The site on the magnesium-dependent phosphatase P8B7.31, from Dikarya, poses a mixed chemical problem. It offers a strand whose backbone needs hydrogen-bond partners, hydrophobic side chains beside that strand, and acidic and basic groups around the edges. A binder has to cover the greasy surface without stranding polar groups away from water. All structures and binding effects described here are computed, and none has been measured in a laboratory.

Target sequence: MEARWPRLVVFDLDYTLWPLWVDTHVDPPLKRTQHINQVVDRGGQPLSFYDPVPEILFQLRQNNVKIGAASRTQAPSVAKQALAGLMITPPASQEPPVSALSLFDYMEIYPGSKVAHFRRLAQLSEIPFHDMLFFDDEHRNGT

Starting minibinder, 72 residues: MKFIVEEENGDPLRYLLLDEDGIKAYARFTIKPTGLVEVTFIDNVLKTPDGLEIFNEAMRRGLELAYDYISQ

The predicted pose of the binder on its target:
Amino acid sequence: MEARWPRLVVFDLDYTLWPLWVDTHVDPPLKRTQHINQVVDRGGQPLSFYDPVPEILFQLRQNNVKIGAASRTQAPSVAKQALAGLMITPPASQEPPVSALSLFDYMEIYPGSKVAHFRRLAQLSEIPFHDMLFFDDEHRNGT
Amino acid sequence: MKFIVEEENGDPLRYLLLDEDGIKAYARFTIKPTGLVEVTFIDNVLKTPDGLEIFNEAMRRGLELAYDYISQ
């Protein structure tokens, strides 16, 4: 085990990987466009990962770090649709794009307390909590 | 580049990621009773083209905190 890499990195989704709430701001379904790293909803509103996210995900995979999602969204199917539809390229750039969903080893996407999400992640992965990291977001004014 | 502890009265602990160009990001590190380290990026919308570097430094710091925690 190398001390500089976690065994599992877990991401929140809304406002952590993309700049909206899928249960509030999206009019499903989400569909791919001709653009990499983009889906659009029924009304034409785009959703893309923040610019550095694709490279972050490929870097984790390249270093044998498991990737998880933990989200409390009221729209789990829309969140999974976004992950599946977002086509992203590897860091080497000569590879064909892949669905971002294919890079996630674990997905705990459903309403409720994050305690339940992390209990299931620990059970499924068999990775101790001190070998995980969880990334989420916060706005300064409490949102 | 290093995270600097910044504490404000009544506010959560904040860490600053600095280089020669100034503040790059704010992050809060929370160690849960389970040993899980939660890294919270504050106001990260449109933060910086340095996102990979910021993530990597936050990951390194988070692991340091986790290992320090279990070693006590």

In the starting model, the binder's fourth strand pairs with the target's backbone at Phe134, Asp136 and Glu138, while its helix lies across target residues that include Trp5, Ile56 and Leu133. Every change is made in the binder, and each mutant is built on and compared with the incumbent, the best design so far.

## Mutant 1

For this binder, changing Gly35 to Ala, Leu52 to Ile and Arg60 to Lys is predicted to help binding. On the fourth strand, Ala35 rests against target His130, which glycine only grazed. In the helix, Ile52 keeps leucine's contacts with target Glu55 and Ile56, and position 60 stays clear of the target. Elsewhere, binder Ile31 reaches target Phe118, while salt bridges to target Glu138 and Arg140 disappear. The added methyl at 35 may fill a small gap, but no change is isolated. All three are carried forward.

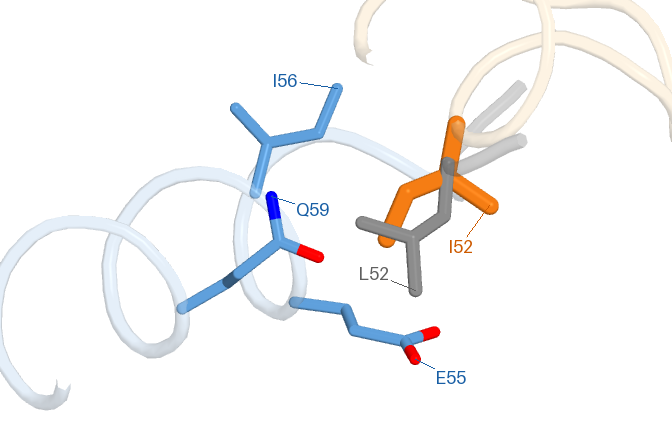
Leu52 to Ile beside target Glu55, Ile56 and Gln59, with the old side chain gray, the new one orange and target residues blue. These views use one predicted model apiece and draw its polar contacts as dashes; the text goes by what most predictions agree on, which may be fewer bonds.

## Mutant 2

Together, Gly51 to Pro, Leu63 to Ile and Ile70 to Val weaken predicted binding greatly. All lie in the helix. Pro51 settles against target Pro52, Ile63 trades target Trp5 for Asp131 and Leu133, and Val70 still meets target His130. Binder Tyr67 loses its hold on target His130 and Asp131. Proline and a branch close to the backbone can both strain a helix, which might outweigh the new contacts. The incumbent stays.

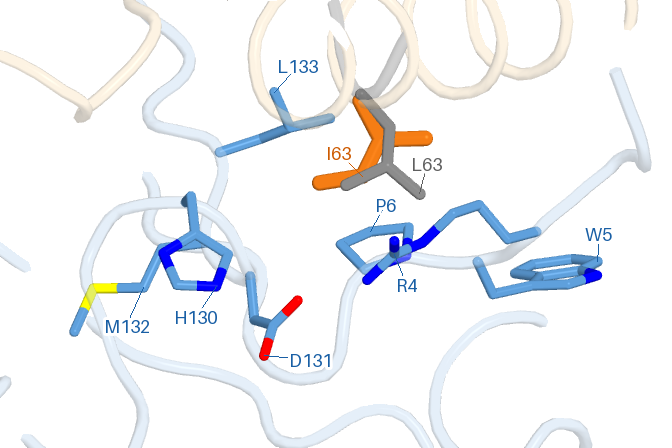
Leu63 to Ile, with target Arg4, Trp5, Pro6, Asp131 and Leu133.

## Mutant 3

Binding is evaluated for Leu36 to Ala, Lys47 to Tyr and Phe55 to Gln, which hurt it severely in the prediction. In the incumbent, strand residue Leu36 covers target Phe118, Phe129 and Met132, loop residue Lys47 leans on target Tyr50, and helix residue Phe55 nestles among target Phe11, Ile56, Leu60 and Phe135. The mutant cannot be placed reliably, so its contacts are unknown. Stripping two hydrophobic patches at once is a plausible cause, and the changes are dropped.

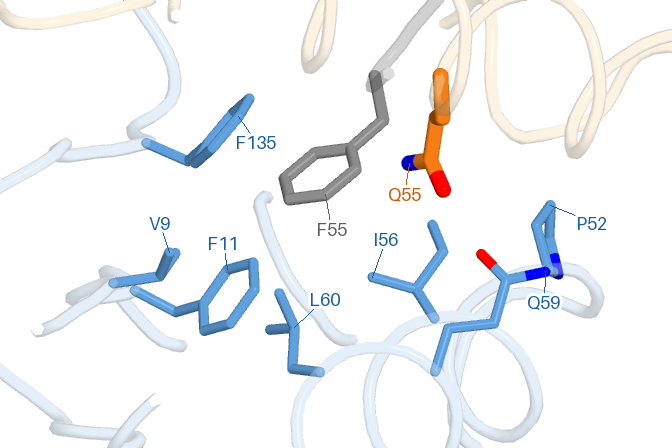
Phe55 to Gln, with target Phe11, Ile56, Leu60 and Phe135.

## Mutant 4

Changing Phe55 to Asn alone is predicted to hinder binding greatly. The small amide makes no lasting contact where the ring filled a hydrophobic pocket. The binder shifts, losing the hydrogen bond from its Asn56 to target Gln59, though its Arg28 regains a salt bridge to target Glu138. The pocket appears to need nonpolar bulk, so the incumbent keeps Phe55.

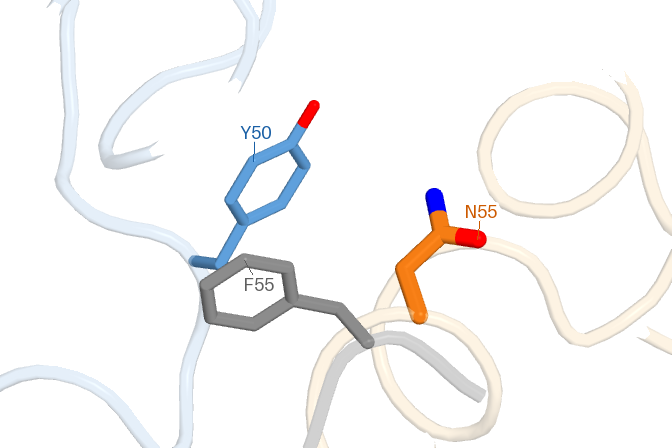
Phe55 to Asn, with target Tyr50 and the old binder laid onto the new pose.

## Mutant 5

What Gly62 to Ile does to predicted binding is weaken it sharply. This helix glycine just brushes target Leu133, and with isoleucine the model finds no dependable arrangement of the complex. There is probably no room for a bulky, branched side chain, either against the target or within the binder's own fold. Gly62 stays.

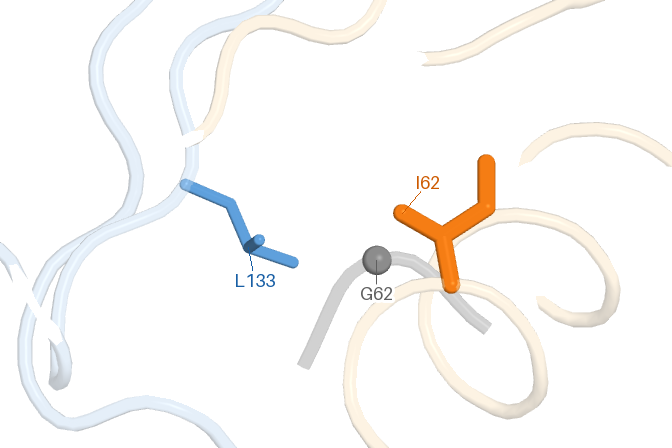
Gly62 to Ile beside target Leu133.

## Mutant 6

Next come Ile23 to Thr and Pro49 to Asp, which help computed binding. Both sit in loops, and neither position holds on to the target before or after. Binder Leu36 gains target Phe134 and binder Ile42 gains target Glu138, while binder Ile31 leaves target Phe118. More polar loops may suit the solvent, but the contacts do not really explain the gain. Both changes enter the incumbent.

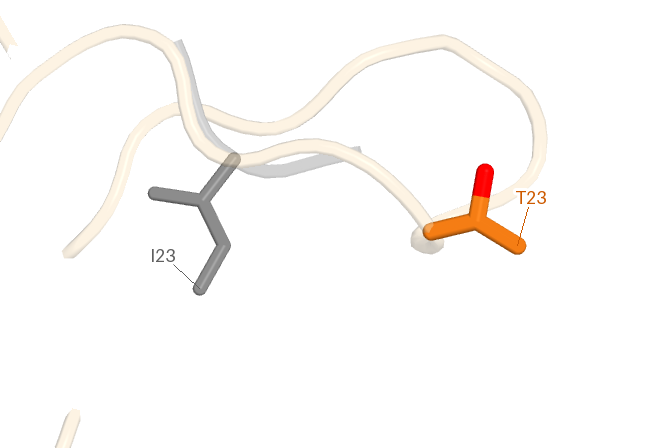
Ile23 to Thr, with the old binder laid onto the new pose and no target residue near enough to draw.

## Mutant 7

For this binder, Lys32 to Gln is predicted to be binding-neutral. Neither side chain on this third-strand position engages the target, so the positive charge seems dispensable. Binder Leu36 slips off target Phe134 at no evident cost. The incumbent is unchanged.

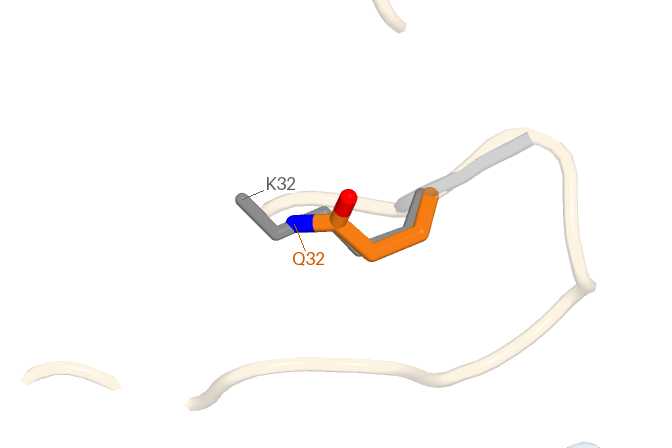
Lys32 to Gln, with no target residue close enough to draw.

## Mutant 8

Met59 to Phe and Ile70 to Asn, both in the helix, weaken predicted binding. Methionine spans target Trp5, Pro6, Leu60 and Leu133, whereas the ring keeps Leu60 and turns toward Ile56 and Phe135. Asn70 stays on target His130 and adds a hydrogen bond to its backbone. Several other contacts rearrange, and binder Leu36 loses target Phe129. The ring may crowd the pocket that binder Phe55 occupies, though the two changes cannot be separated. Neither is kept.

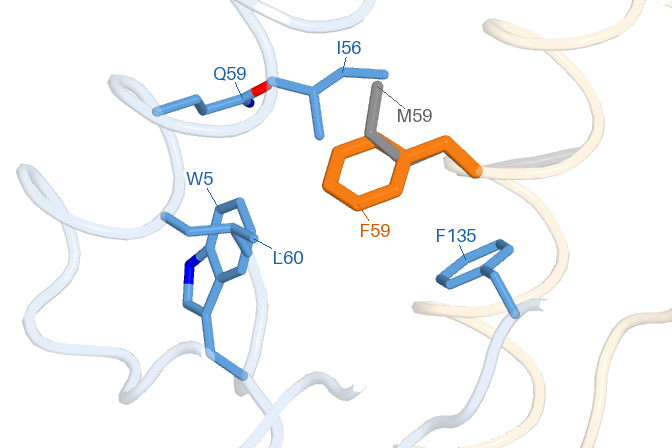
Met59 to Phe, with target Trp5, Ile56, Leu60 and Phe135 and the old binder laid onto the new pose.

## Mutant 9

Binding is modelled for Phe55 to Leu, Met59 to Ala and Ala66 to Glu, which together neither help nor hurt it. Along the helix, Leu55 keeps target Phe11 and Ile56 but not Leu60 or Phe135, Ala59 retains only target Trp5, and Glu66 meets target His130 as alanine did. Binder Tyr67 again lets go of target His130 and Asp131, so that loss alone is unlikely to explain mutant 2. Leucine seems to supply enough of the nonpolar bulk that asparagine lacks. The incumbent stands.

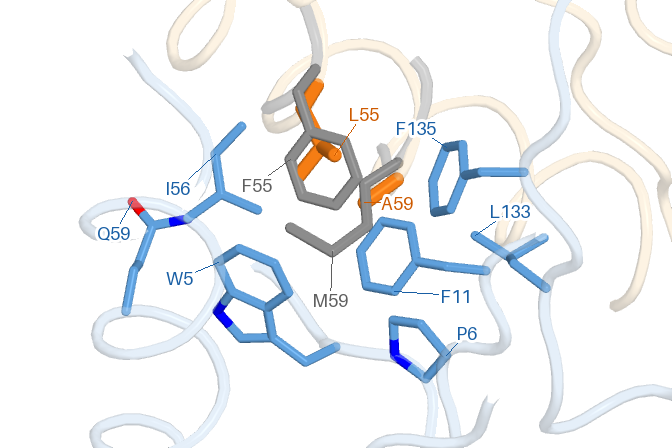
Phe55 to Leu and Met59 to Ala, with target Trp5, Pro6, Phe11, Ile56 and Phe135.

## Mutant 10

Changing Phe55 to Tyr and Leu63 to Phe is expected to hinder binding. Tyr55 keeps target Phe11, Ile56 and Phe135 but loses Leu60. Farther along the helix, Phe63 covers target Arg4, Trp5 and Pro6, just as leucine does. Burying a hydroxyl in a hydrophobic pocket is the likelier cost, although this pair alone cannot establish that. Both changes are dropped.

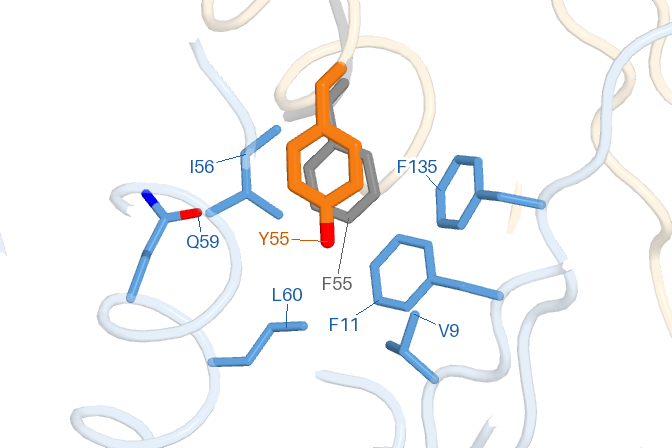
Phe55 to Tyr among target Val9, Phe11, Ile56, Leu60 and Phe135.

## Mutant 11

What Phe41 to Leu, Ile52 to Met and Leu63 to Asp do to predicted binding is leave it about as is. On the fourth strand, Leu41 still covers target Phe135 and bonds to the backbone of Asp136, but no longer to that of Glu138. In the helix, Met52 adds target Gln59, and Asp63 gives up target Trp5 while forming a salt bridge with Arg4. That charge pair may compensate for the lost hydrophobic contact. The incumbent remains.

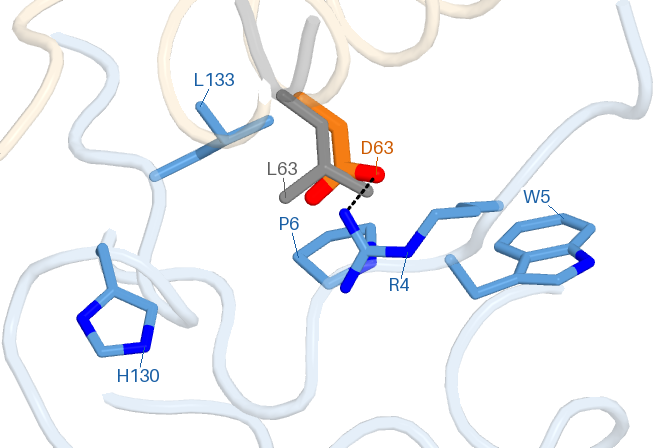
Leu63 to Asp, with target Arg4, Trp5 and Pro6.

## Mutant 12

The loop changes Thr34 to Ser, Asn44 to Ser and Lys47 to Leu neither help nor hurt computed binding. Ser34 preserves the contact with target Phe129, and Leu47 the one with target Tyr50. Ser44 only skims that tyrosine, to which asparagine made a hydrogen bond. Such a bond at the rim probably gains little over bonding to water. None of the changes is kept.

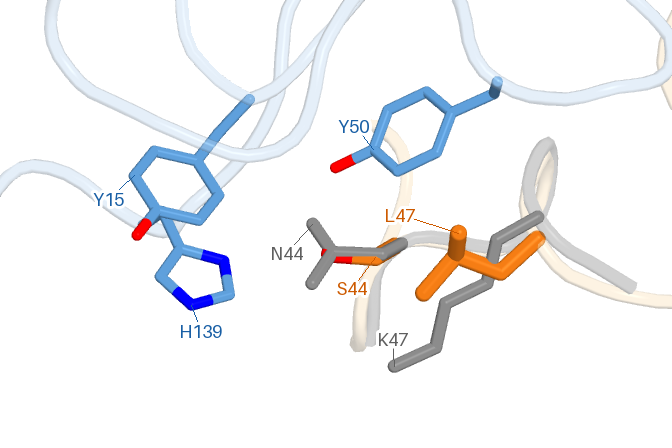
Asn44 to Ser and Lys47 to Leu, with target Tyr15, Tyr50 and His139.

## Mutant 13

For this binder, Tyr15 to His is predicted to help binding. The position lies on the binder's second strand, without sustained target contact in either form. Elsewhere, binder Leu36 gains target Leu133 and binder Tyr67 forms a hydrogen bond to target Arg4, while binder Asn44 loses its bond to target Tyr50. The benefit belongs to this one change but appears indirect, perhaps through how the binder's sheet settles. His15 joins the incumbent.

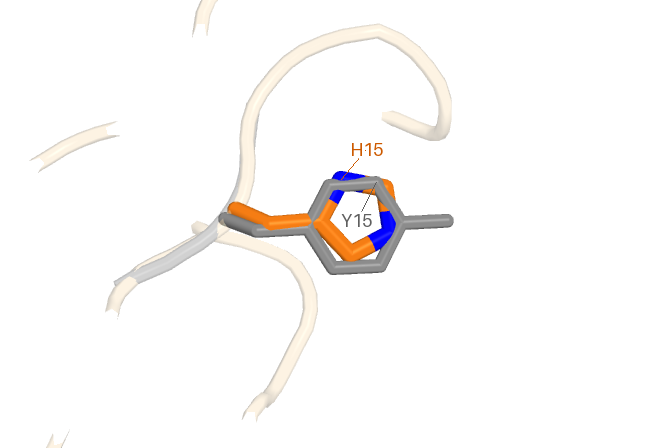
Tyr15 to His in the binder, with no target residue within drawing range.

## Mutant 14

Asn44 to Trp, Lys47 to Pro and Lys60 to Val leave predicted binding much as it is. Where the loop asparagine made only glancing contact, Trp44 spreads over target Tyr15, Pro19, Tyr50 and His139 and forms a hydrogen bond to the histidine. Pro47 keeps target Tyr50, and Val60 in the helix remains off the interface. The broader footprint brings no net gain, possibly because the other changes offset it. The incumbent stays.

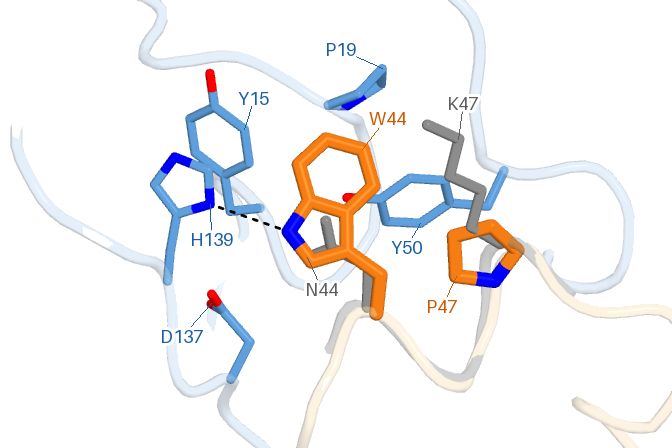
Asn44 to Trp and Lys47 to Pro, with target Tyr15, Pro19, Tyr50 and His139.

## Mutant 15

Binding is computed for Glu64 to Gln, which makes no clear difference. The helix glutamate only grazes target Met1, and glutamine loses even that. The charge seems to contribute little here, and the incumbent keeps Glu64.

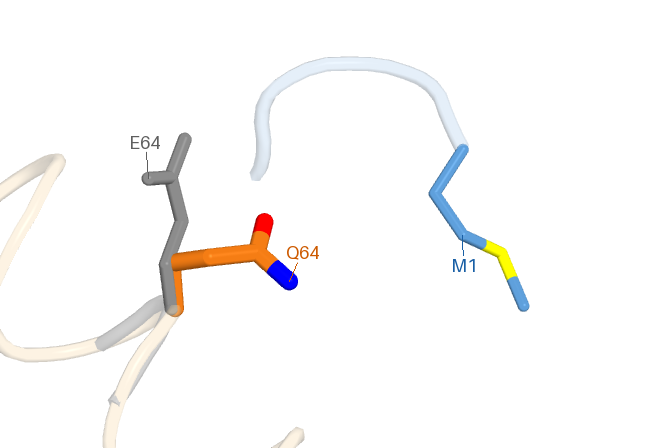
Glu64 to Gln near target Met1.

## Mutant 16

On its own, Leu63 to Phe is predicted to be binding-neutral. The ring keeps the helix's contacts with target Arg4, Trp5 and Pro6 and adds Asp131. This patch evidently accommodates a larger group, which points to Tyr55 as the liability in mutant 10, although the incumbent has since gained His15. Leu63 is retained.

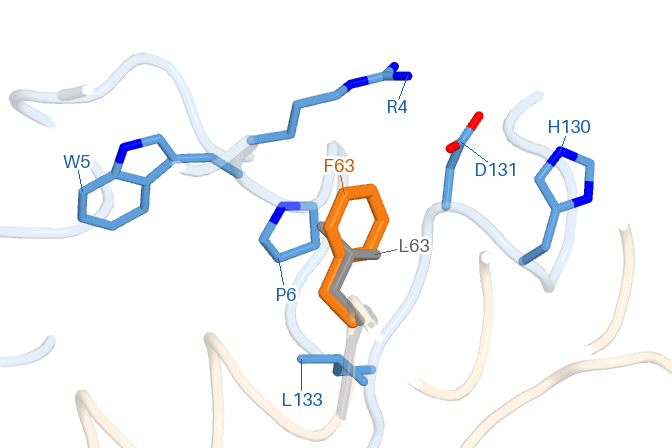
Leu63 to Phe, with target Arg4, Trp5, Pro6 and Asp131.

## Mutant 17

What Glu38 to Asp, Met59 to Arg and Leu63 to Phe do to modelled binding is leave it roughly level. On the fourth strand, Asp38 keeps target Phe134 and stops pressing against Asp136, yet the like charges remain close. In the helix, Arg59 holds target Trp5, Pro6 and Leu133 but loses Leu60, suggesting that its aliphatic stem can stand in for methionine. Phe63 again adds target Asp131. The incumbent is unchanged.

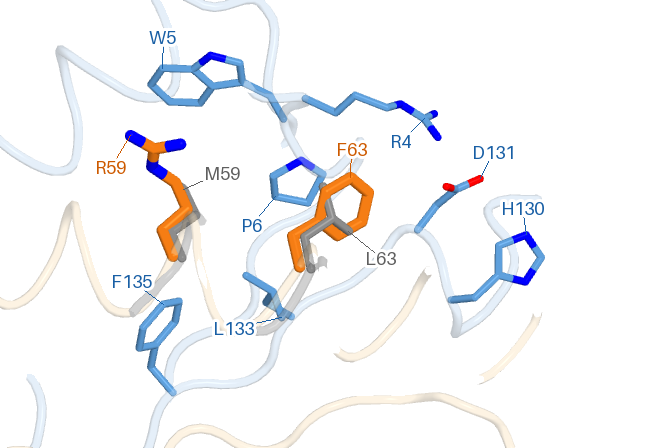
Met59 to Arg and Leu63 to Phe, with target Arg4, Trp5, Pro6, Asp131 and Leu133.

## Mutant 18

Binding is evaluated for Phe41 to Arg, which is predicted to hurt it. This strand position keeps its backbone hydrogen bond to target Asp136 but loses the one to Glu138, along with its cover of Phe135. No salt bridge forms with the nearby target acids. Leucine lost the same backbone bond in mutant 11 without a net penalty, so the missing hydrophobic contact is the likelier cause. Phe41 stays.

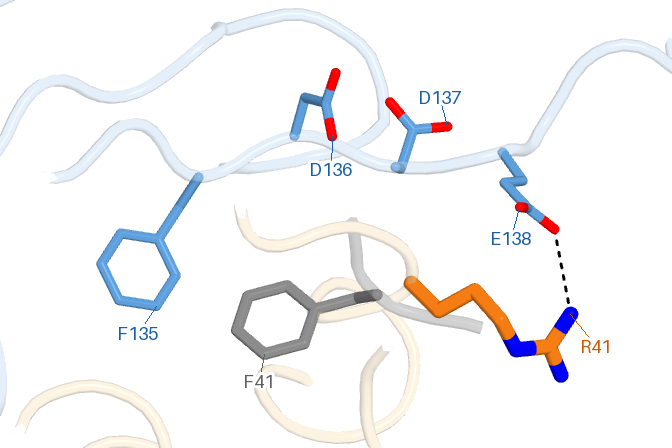
Phe41 to Arg, with target Phe135, Asp136, Asp137 and Glu138.

## What this target wants

The best design overall is mutant 13, which carries Tyr15 to His, Ile23 to Thr, Gly35 to Ala, Pro49 to Asp, Leu52 to Ile and Arg60 to Lys. Its predicted binding is far better than that of the start, and its interface is modelled with confidence.

Final sequence: MKFIVEEENGDPLRHLLLDEDGTKAYARFTIKPTALVEVTFIDNVLKTDDGIEIFNEAMKRGLELAYDYISQ

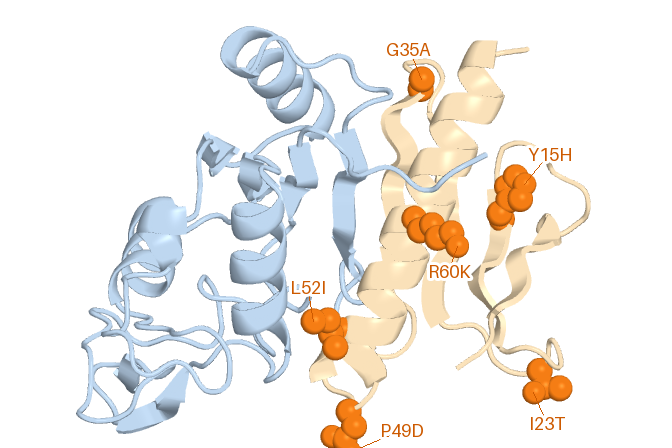
The whole final complex, with the target pale blue, the binder pale orange and side chains that differ from the start as orange spheres.

The predictions favor a paired strand flanked by hydrophobic anchors. Binder Val37, Val39 and Phe41 bond to the target's backbone at Phe134, Asp136 and Glu138. Binder position 55 needs nonpolar bulk for the pocket at target Phe11 and Ile56, and position 41 needs it for target Phe135. Phenylalanine serves at both, and leucine is tolerated alongside other changes. Binder Leu36 covers the patch at target Phe118, Phe129 and Met132, though it is never changed alone.

The predictions allow more freedom at the edges. In combined mutants, binder position 59 accepts alanine or arginine, position 63 accepts phenylalanine or aspartate, and loop positions 44 and 47 accept very different shapes. Extra contacts there bring no clear reward, whereas some gains come from residues away from the target, for reasons that remain uncertain.

The changes to avoid, on these predictions, are a polar group at binder position 55, arginine at 41 and a bulky replacement for Gly62. Pro51, Ile63, Phe59 and replacements for Ile70 also deserve caution, although each appears only in combination.